# Side-chain replacements in a nanobody against a Trm112p-like protein

The target is a Trm112p-like protein from Eutetramitia, possibly a single domain of it.

Target sequence: MRLLVHNMMCCLKCESFPLKIEATEVENEEQDENKEFILNVLQRIDYDALKSAASNLSIEGLPESLPENVGENEAAMKSLHKLLLELQVRNGELVCTNPSCGRRYPIKDRIPNMVLRDDEVSELKK

Starting nanobody, numbered sequentially along the chain: DVQLQESGGGLVQAGGSLRLSCAASGSVDSFDFMGWWRQAPGKEREFVARIFLGGYTNLADSVKGRFTISIDSAENTLALQMNRLKPEDTAVYYCFAFRFGLYWGQGTQVTVSS

Folding the sequences together gives this model.
Amino acid sequence: MRLLVHNMMCCLKCESFPLKIEATEVENEEQDENKEFILNVLQRIDYDALKSAASNLSIEGLPESLPENVGENEAAMKSLHKLLLELQVRNGELVCTNPSCGRRYPIKDRIPNMVLRDDEVSELKK
Amino acid sequence: DVQLQESGGGLVQAGGSLRLSCAASGSVDSFDFMGWWRQAPGKEREFVARIFLGGYTNLADSVKGRFTISIDSAENTLALQMNRLKPEDTAVYYCFAFRFGLYWGQGTQVTVSS
Repeated sequence: MRLLVHNMMCCLKCESFPLKIEATEVENEEQDENKEFILNVLQRIDYDALKSAASNLSIEGLPESLPENVGENEAAMKSLHKLLLELQVRNGELVCTNPSCGRRYPIKDRIPNMVLRDDEVSELKK
Repeated sequence: DVQLQESGGGLVQAGGSLRLSCAASGSVDSFDFMGWWRQAPGKEREFVARIFLGGYTNLADSVKGRFTISIDSAENTLALQMNRLKPEDTAVYYCFAFRFGLYWGQGTQVTVSS
């Protein structure tokens, strides 16, 4: 699972966001530098959710907030490149942080299982 | 290097149906997610639907219950089934995919007449 994908997911049961990542296996796949892509994506994501994901994975180097000149910060850009382009959660779980929900979604072979059971769909319509 | 090509657009009467397809130069199962955006004249591009590897989907509230997004692995296409079409669904529909980058198709026109 890519962290950009994580940034677009909420709990299917209660809509809580972001989901907590409990990874059992994490991978890095080397990618060519793409500064323009990173800067473009940062304008469209929830950065607090990205920081939360990084914290769940014990990854440091993200600034507390995104300055306009973040592209000039080599350390921040290196961390963002790793988080957005190279890192993948191979196995683990996504966990709803709503105390009254606590729903878990398995991640197996890079694929999060984010599918509602039929009995859960009617509860969301209220 | 990824190319996306939409098809299936056209003119349809209100209440009718259309099925959009998006062909990719690679396997549709290789993307982390694919989706559809639309842009009506004079409006900003808006999200319609998205499907993730593993079957998770998002739909915009304005299309829930009318539109269905799916992957057809046999045809190697992303599909958008659009039912009970309304004039406000008139737009250019763009295919979108993510893997190591963001990719957009050229768009297909959907026109819904009243």

All structures and changes in binding described here come from computation, and none has been measured.

## G54L

Replacing the nanobody's Gly54, in CDR2, with leucine is predicted to weaken binding. Neither the starting design nor this candidate can be placed reliably on the target, so contacts offer no explanation. The starting design remains the baseline, the best design so far, against which each candidate is compared.

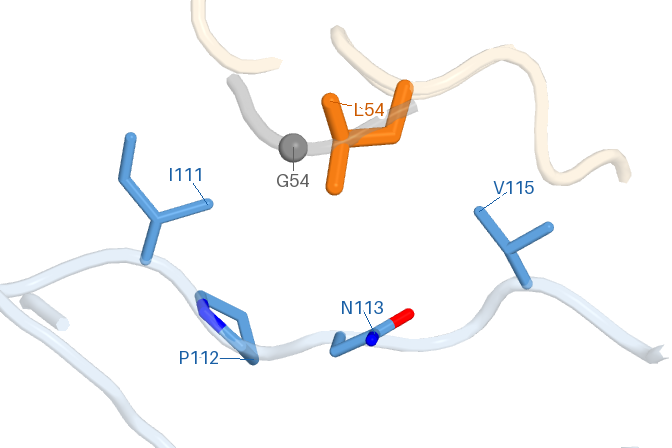
G54L near target Ile111, Pro112, Asn113 and Val115, with the old side chain gray, the new one orange and target residues blue. These views use one predicted model apiece and draw its polar contacts as dashes; a bond that most other predictions lack is treated as absent in the text.

## F98V

In CDR3, F98V is predicted to be beneficial. The nanobody now adopts a well-defined pose, with its Val98 against Phe37 on a target helix. A compact hydrophobic side chain may fit beside that ring more easily than a second phenylalanine, although there is no reliable earlier pose for comparison. F98V enters the baseline.

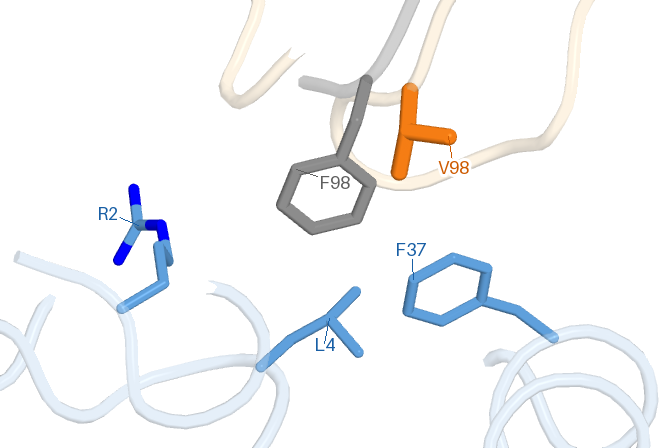
F98V with target Arg2, Leu4 and Phe37.

## F52P

The CDR2 replacement F52P is computed to be strongly unfavorable. In the baseline, Phe52 lies against a hydrophobic patch formed by target Val5, Met8 and Met9, whereas the candidate has no dependable binding mode. Proline removes a backbone NH and restricts the chain, so it may distort this part of CDR2. Phe52 stays.

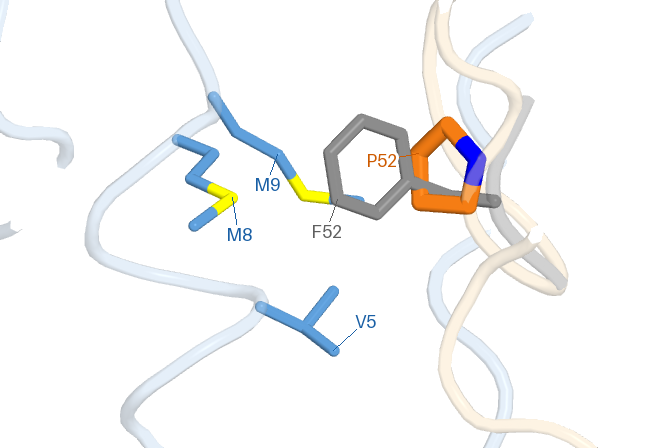
F52P laid onto the baseline pose, beside target Val5, Met8 and Met9.

## G101Y

G101Y, in CDR3, is predicted to be neutral. The glycine only grazes target Phe37, and the much larger tyrosine makes similarly faint contact with target Asn34 and Phe37. The ring apparently finds little surface to bury, and the baseline keeps glycine.

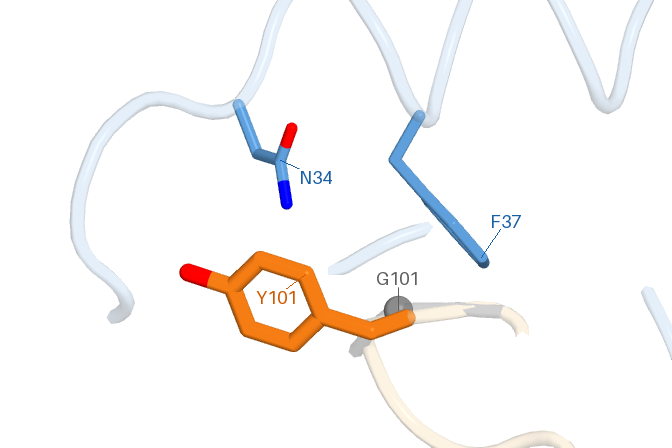
G101Y with target Asn34 and Phe37.

## F52N

Asparagine at nanobody position 52 is predicted to weaken binding greatly. Phenylalanine's contacts with target Val5, Met8 and Met9 give way to an uncertain pose. A polar amide is probably a poor match for these side chains, which offer little to replace its hydrogen bonds with water. The candidate is dropped.

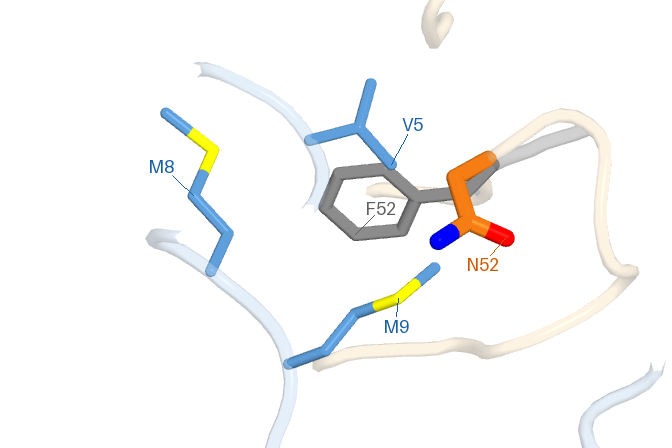
F52N superimposed on the baseline pose, with target Val5, Met8 and Met9.

## R50Y, Y56V and G101R

Combining R50Y and Y56V in CDR2 with G101R in CDR3 is predicted to be highly deleterious. In the baseline, Arg50 rests on target Met8, and Gly101 skims target Phe37. Nanobody Tyr56 contacts target Met9, Leu12 and Met114 and hydrogen-bonds to the backbone of target Cys10.

The candidate cannot be positioned with confidence. Valine lacks both the reach and the hydroxyl of tyrosine, which makes Y56V a plausible cause, but the three effects cannot be separated. None of the replacements is kept.

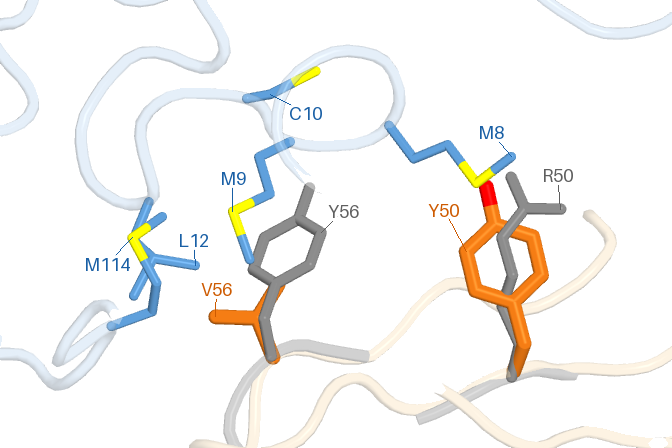
Y56V and R50Y laid onto the baseline pose, with target Met8, Met9, Cys10, Leu12 and Met114.

## L102E

L102E, in CDR3, is predicted to strengthen binding. Like leucine, the glutamate lies against target Phe37, and it adds a salt bridge with target Arg44. The likely advantage is that its methylene groups preserve the nonpolar contact while its carboxylate reaches a neighboring positive charge. Glu102 joins Val98 in the baseline.

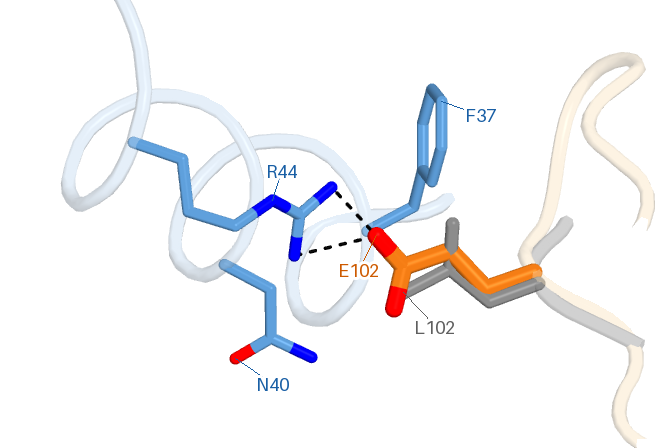
L102E with target Phe37, Asn40 and Arg44.

## F33L

The CDR1 replacement F33L is computed to be unfavorable. Phenylalanine reaches target Leu4 and Met8, while leucine retains only Met8, suggesting that the ring covers this helical surface better. A close approach between two positive residues, nanobody Arg99 and target Arg2, also disappears, but any relief is evidently insufficient. Phe33 is retained.

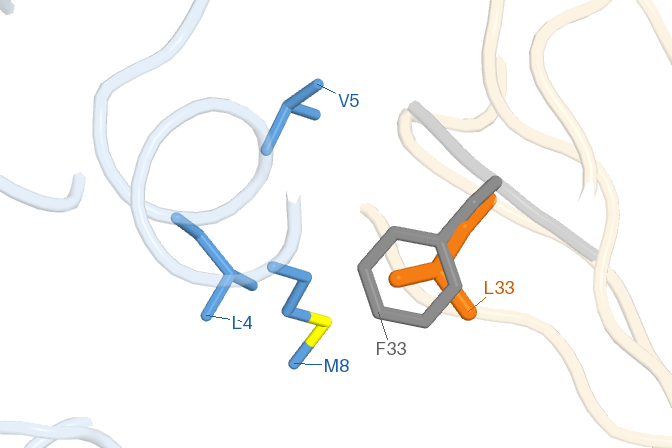
F33L with target Leu4, Val5 and Met8.

## F52G, Y56L and F100Y

Together, F52G and Y56L in CDR2 and F100Y in CDR3 are predicted to weaken binding sharply. Without a side chain, nanobody position 52 loses target Val5 and Met9 and scarcely reaches Met8. Nanobody Leu56 keeps target Met9 and Met114 but gives up Leu12 and the hydrogen bond to Cys10.

The baseline's Phe100 contacts target Arg2, Gln31 and Leu85 and makes a backbone hydrogen bond to Asn34. Tyrosine loses the Leu85 and Asn34 interactions and gains a hydrogen bond to target Glu29. Nanobody Arg99 again ceases to crowd target Arg2. The widespread loss of nonpolar contact probably outweighs these gains, though no single replacement can be blamed. The baseline is unchanged.

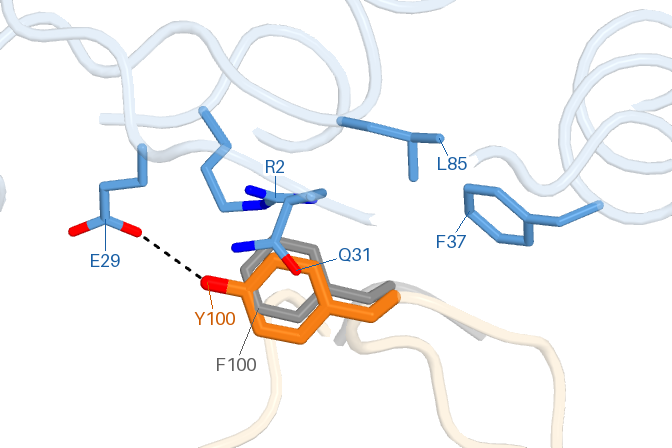
F100Y with target Arg2, Glu29, Gln31, Phe37 and Leu85.

## G54I, F100E and G101I

A candidate carrying G54I in CDR2 with F100E and G101I in CDR3 is computed to be very unfavorable. It has no reliable pose, leaving only the old contacts to interpret. Nanobody Gly54 brushes target Ile111, Pro112 and Val115, and Gly101 brushes target Asn34 and Phe37.

Branched side chains in place of these glycines may strain the loops, and Glu100 would put a charge where phenylalanine meets target Leu85. Either effect could contribute, and all three replacements are discarded.

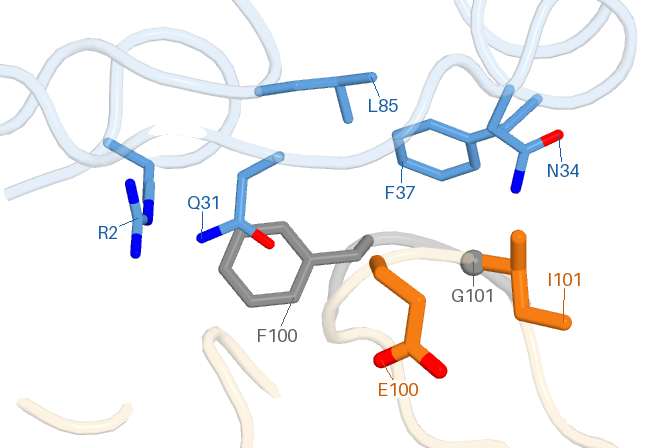
F100E and G101I laid onto the baseline pose, with target Arg2, Gln31, Asn34, Phe37 and Leu85.

## L53I

Exchanging Leu53 in CDR2 for isoleucine is predicted to be neutral. Leucine lightly touches target Ile111 and Pro112, whereas isoleucine sits more firmly against Ile111. The closer contact brings no clear advantage, so Leu53 stays.

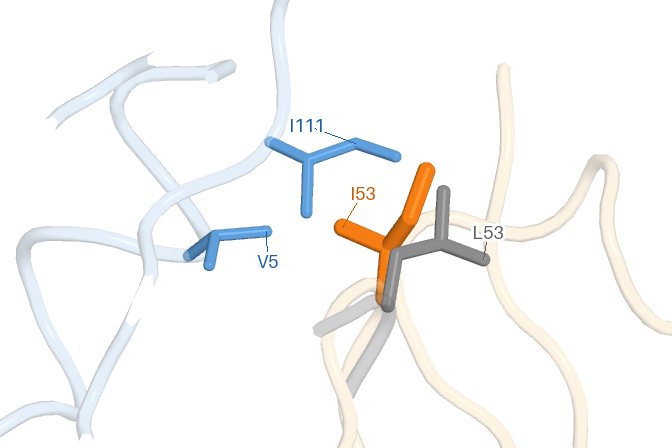
L53I with target Val5 and Ile111.

## F100L

Leucine in place of Phe100 in CDR3 is predicted to be beneficial. Both residues contact target Arg2, Gln31 and Leu85 and make the backbone hydrogen bond to Asn34, so the contacts do not explain the gain. Leucine may simply fit the same space more comfortably. The baseline now carries F98V, F100L and L102E.

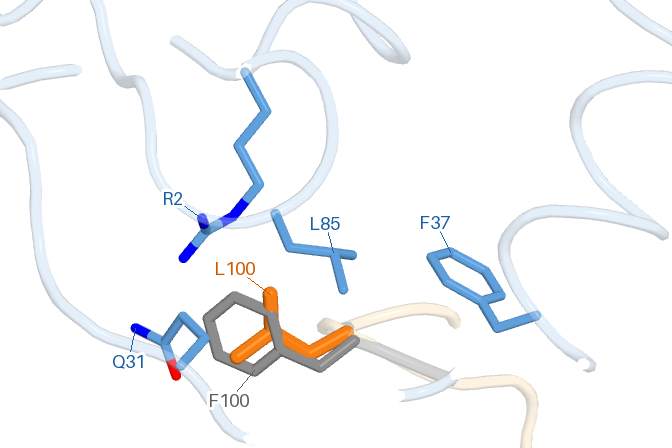
F100L with target Arg2, Gln31, Phe37 and Leu85.

## L100S

At the same position, L100S is predicted to weaken binding. Serine keeps the backbone bond to target Asn34 and both touches and hydrogen-bonds to target Gln31, but it no longer reaches Arg2 or Leu85. As with the earlier tyrosine, an added hydrogen bond accompanies the loss of target Leu85, suggesting that nonpolar contact is worth more here. Leu100 remains.

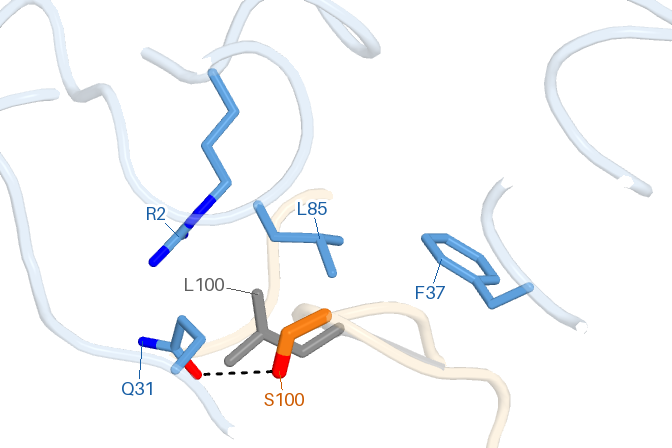
L100S with target Arg2, Gln31, Phe37 and Leu85.

## F33L, G55M and N58K

F33L in CDR1, joined by G55M and N58K in CDR2, is predicted to be strongly deleterious. In the baseline, Phe33 covers target Leu4 and Met8, Gly55 grazes target Met114 and Val115, and Asn58 hydrogen-bonds to the backbone of target Met8. The candidate's placement is uncertain. Because F33L alone has a smaller predicted cost, the CDR2 changes probably add to it, perhaps through crowding or loss of that hydrogen bond. None is carried forward.

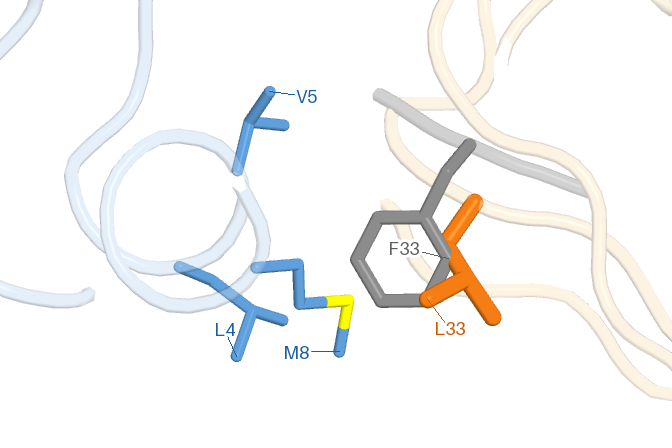
F33L beside target Leu4, Val5 and Met8.

## F33T

Threonine at CDR1 position 33 is computed to be highly unfavorable. Where phenylalanine rests on target Leu4 and Met8, the shorter, more polar residue yields no trustworthy pose. Taken with F33L, this suggests that the site favors a large hydrophobic side chain. The baseline keeps Phe33.

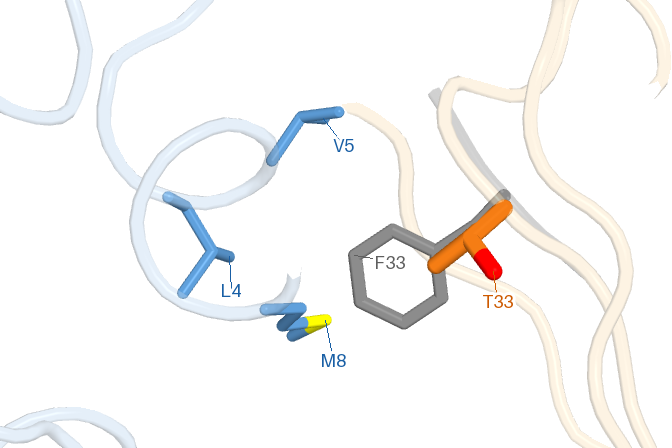
F33T superimposed on the baseline pose, with target Leu4, Val5 and Met8.

## L53A

Shortening Leu53 in CDR2 to alanine is predicted to leave binding about the same. Both side chains make only glancing contact with target Ile111 and Pro112, so leucine seems to contribute little. Alanine is not adopted.

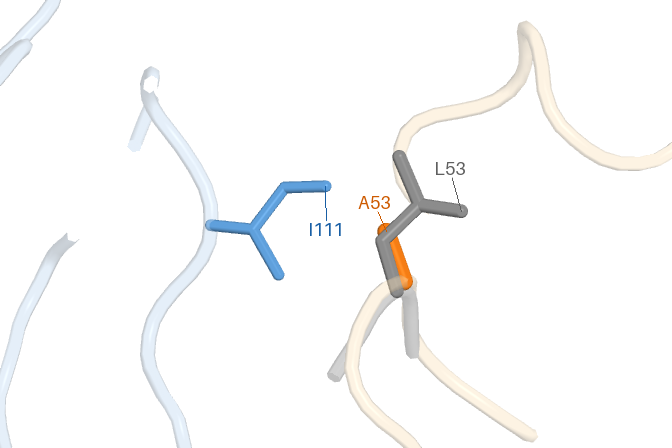
L53A with target Ile111.

## L53I

L53I, now on the baseline containing Leu100, is again predicted to be neutral. As before, light contact with target Ile111 and Pro112 becomes firmer contact with Ile111. This CDR2 position appears tolerant of different aliphatic side chains, and the baseline stands.

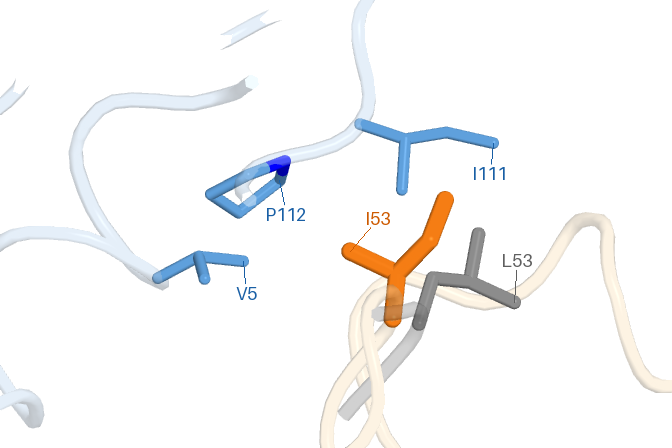
L53I with target Val5, Ile111 and Pro112.

## F52V, L53I and R99K

The combination of F52V and L53I in CDR2 with R99K in CDR3 is predicted to strengthen binding. Nanobody Val52 keeps target Val5 and Met9 but loses Met8. Beside it, Ile53 settles against target Val5 and Ile111, and nanobody Tyr56 gains close contact with target Cys10. Lys99 has no persistent target partner, whereas the arginine it replaces sits near target Arg2.

The smaller, still hydrophobic valine may let its neighbors approach the target, and lysine may ease charge repulsion. L53I alone is predicted to be neutral and the other two are never isolated, so the credit belongs to the combination. All three are kept.

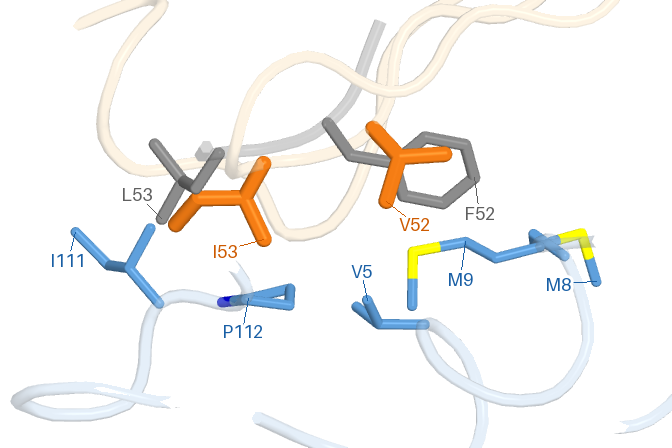
F52V and L53I with target Val5, Met8, Met9, Ile111 and Pro112.

## The resulting design

The best design overall carries F52V, L53I, F98V, R99K, F100L and L102E. It is computed to be far more favorable than the starting nanobody, and its interface is predicted with confidence.

Final sequence: DVQLQESGGGLVQAGGSLRLSCAASGSVDSFDFMGWWRQAPGKEREFVARIVIGGYTNLADSVKGRFTISIDSAENTLALQMNRLKPEDTAVYYCFAVKLGEYWGQGTQVTVSS

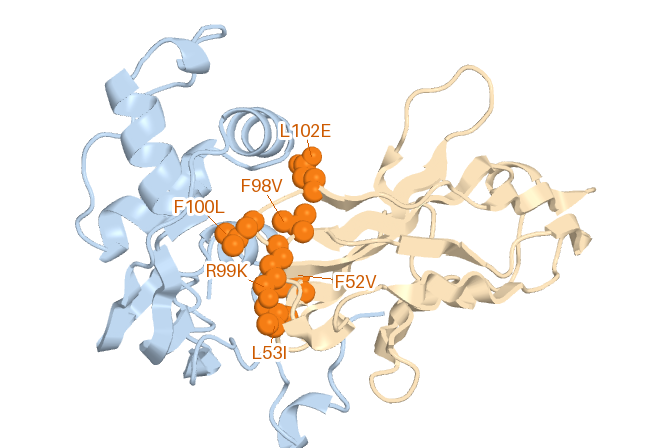
The whole final complex, with the target pale blue, the nanobody pale orange and side chains that differ from the start shown as orange spheres.

## What this target wants from a binder

The predictions favor hydrophobic cover over target Val5, Met8 and Met9. On the nanobody, that means a large ring at position 33 and a nonpolar side chain at 52, where valine serves in the company of Ile53 and Lys99. Nanobody Arg50 also rests on target Met8, while Tyr56 extends the contact to target Leu12 and Met114 and bonds to the Cys10 backbone. Both look worth preserving, although neither is varied alone.

In CDR3, the predictions favor aliphatic side chains over phenylalanine: Val98 against target Phe37, and Leu100 against target Arg2, Gln31 and Leu85. Acidic residues complement the target's arginines. Nanobody Glu102 pairs with target Arg44, and Asp32 in CDR1, which is never varied, pairs with target Arg2.

The predictions argue against small polar residues at nanobody positions 33, 52 and 100, against proline at 52 and, less securely, against bulk at 54. Single replacements at the lightly engaged positions 53 and 101 make little computed difference. New polar interactions appear most useful when the existing nonpolar contact survives alongside them.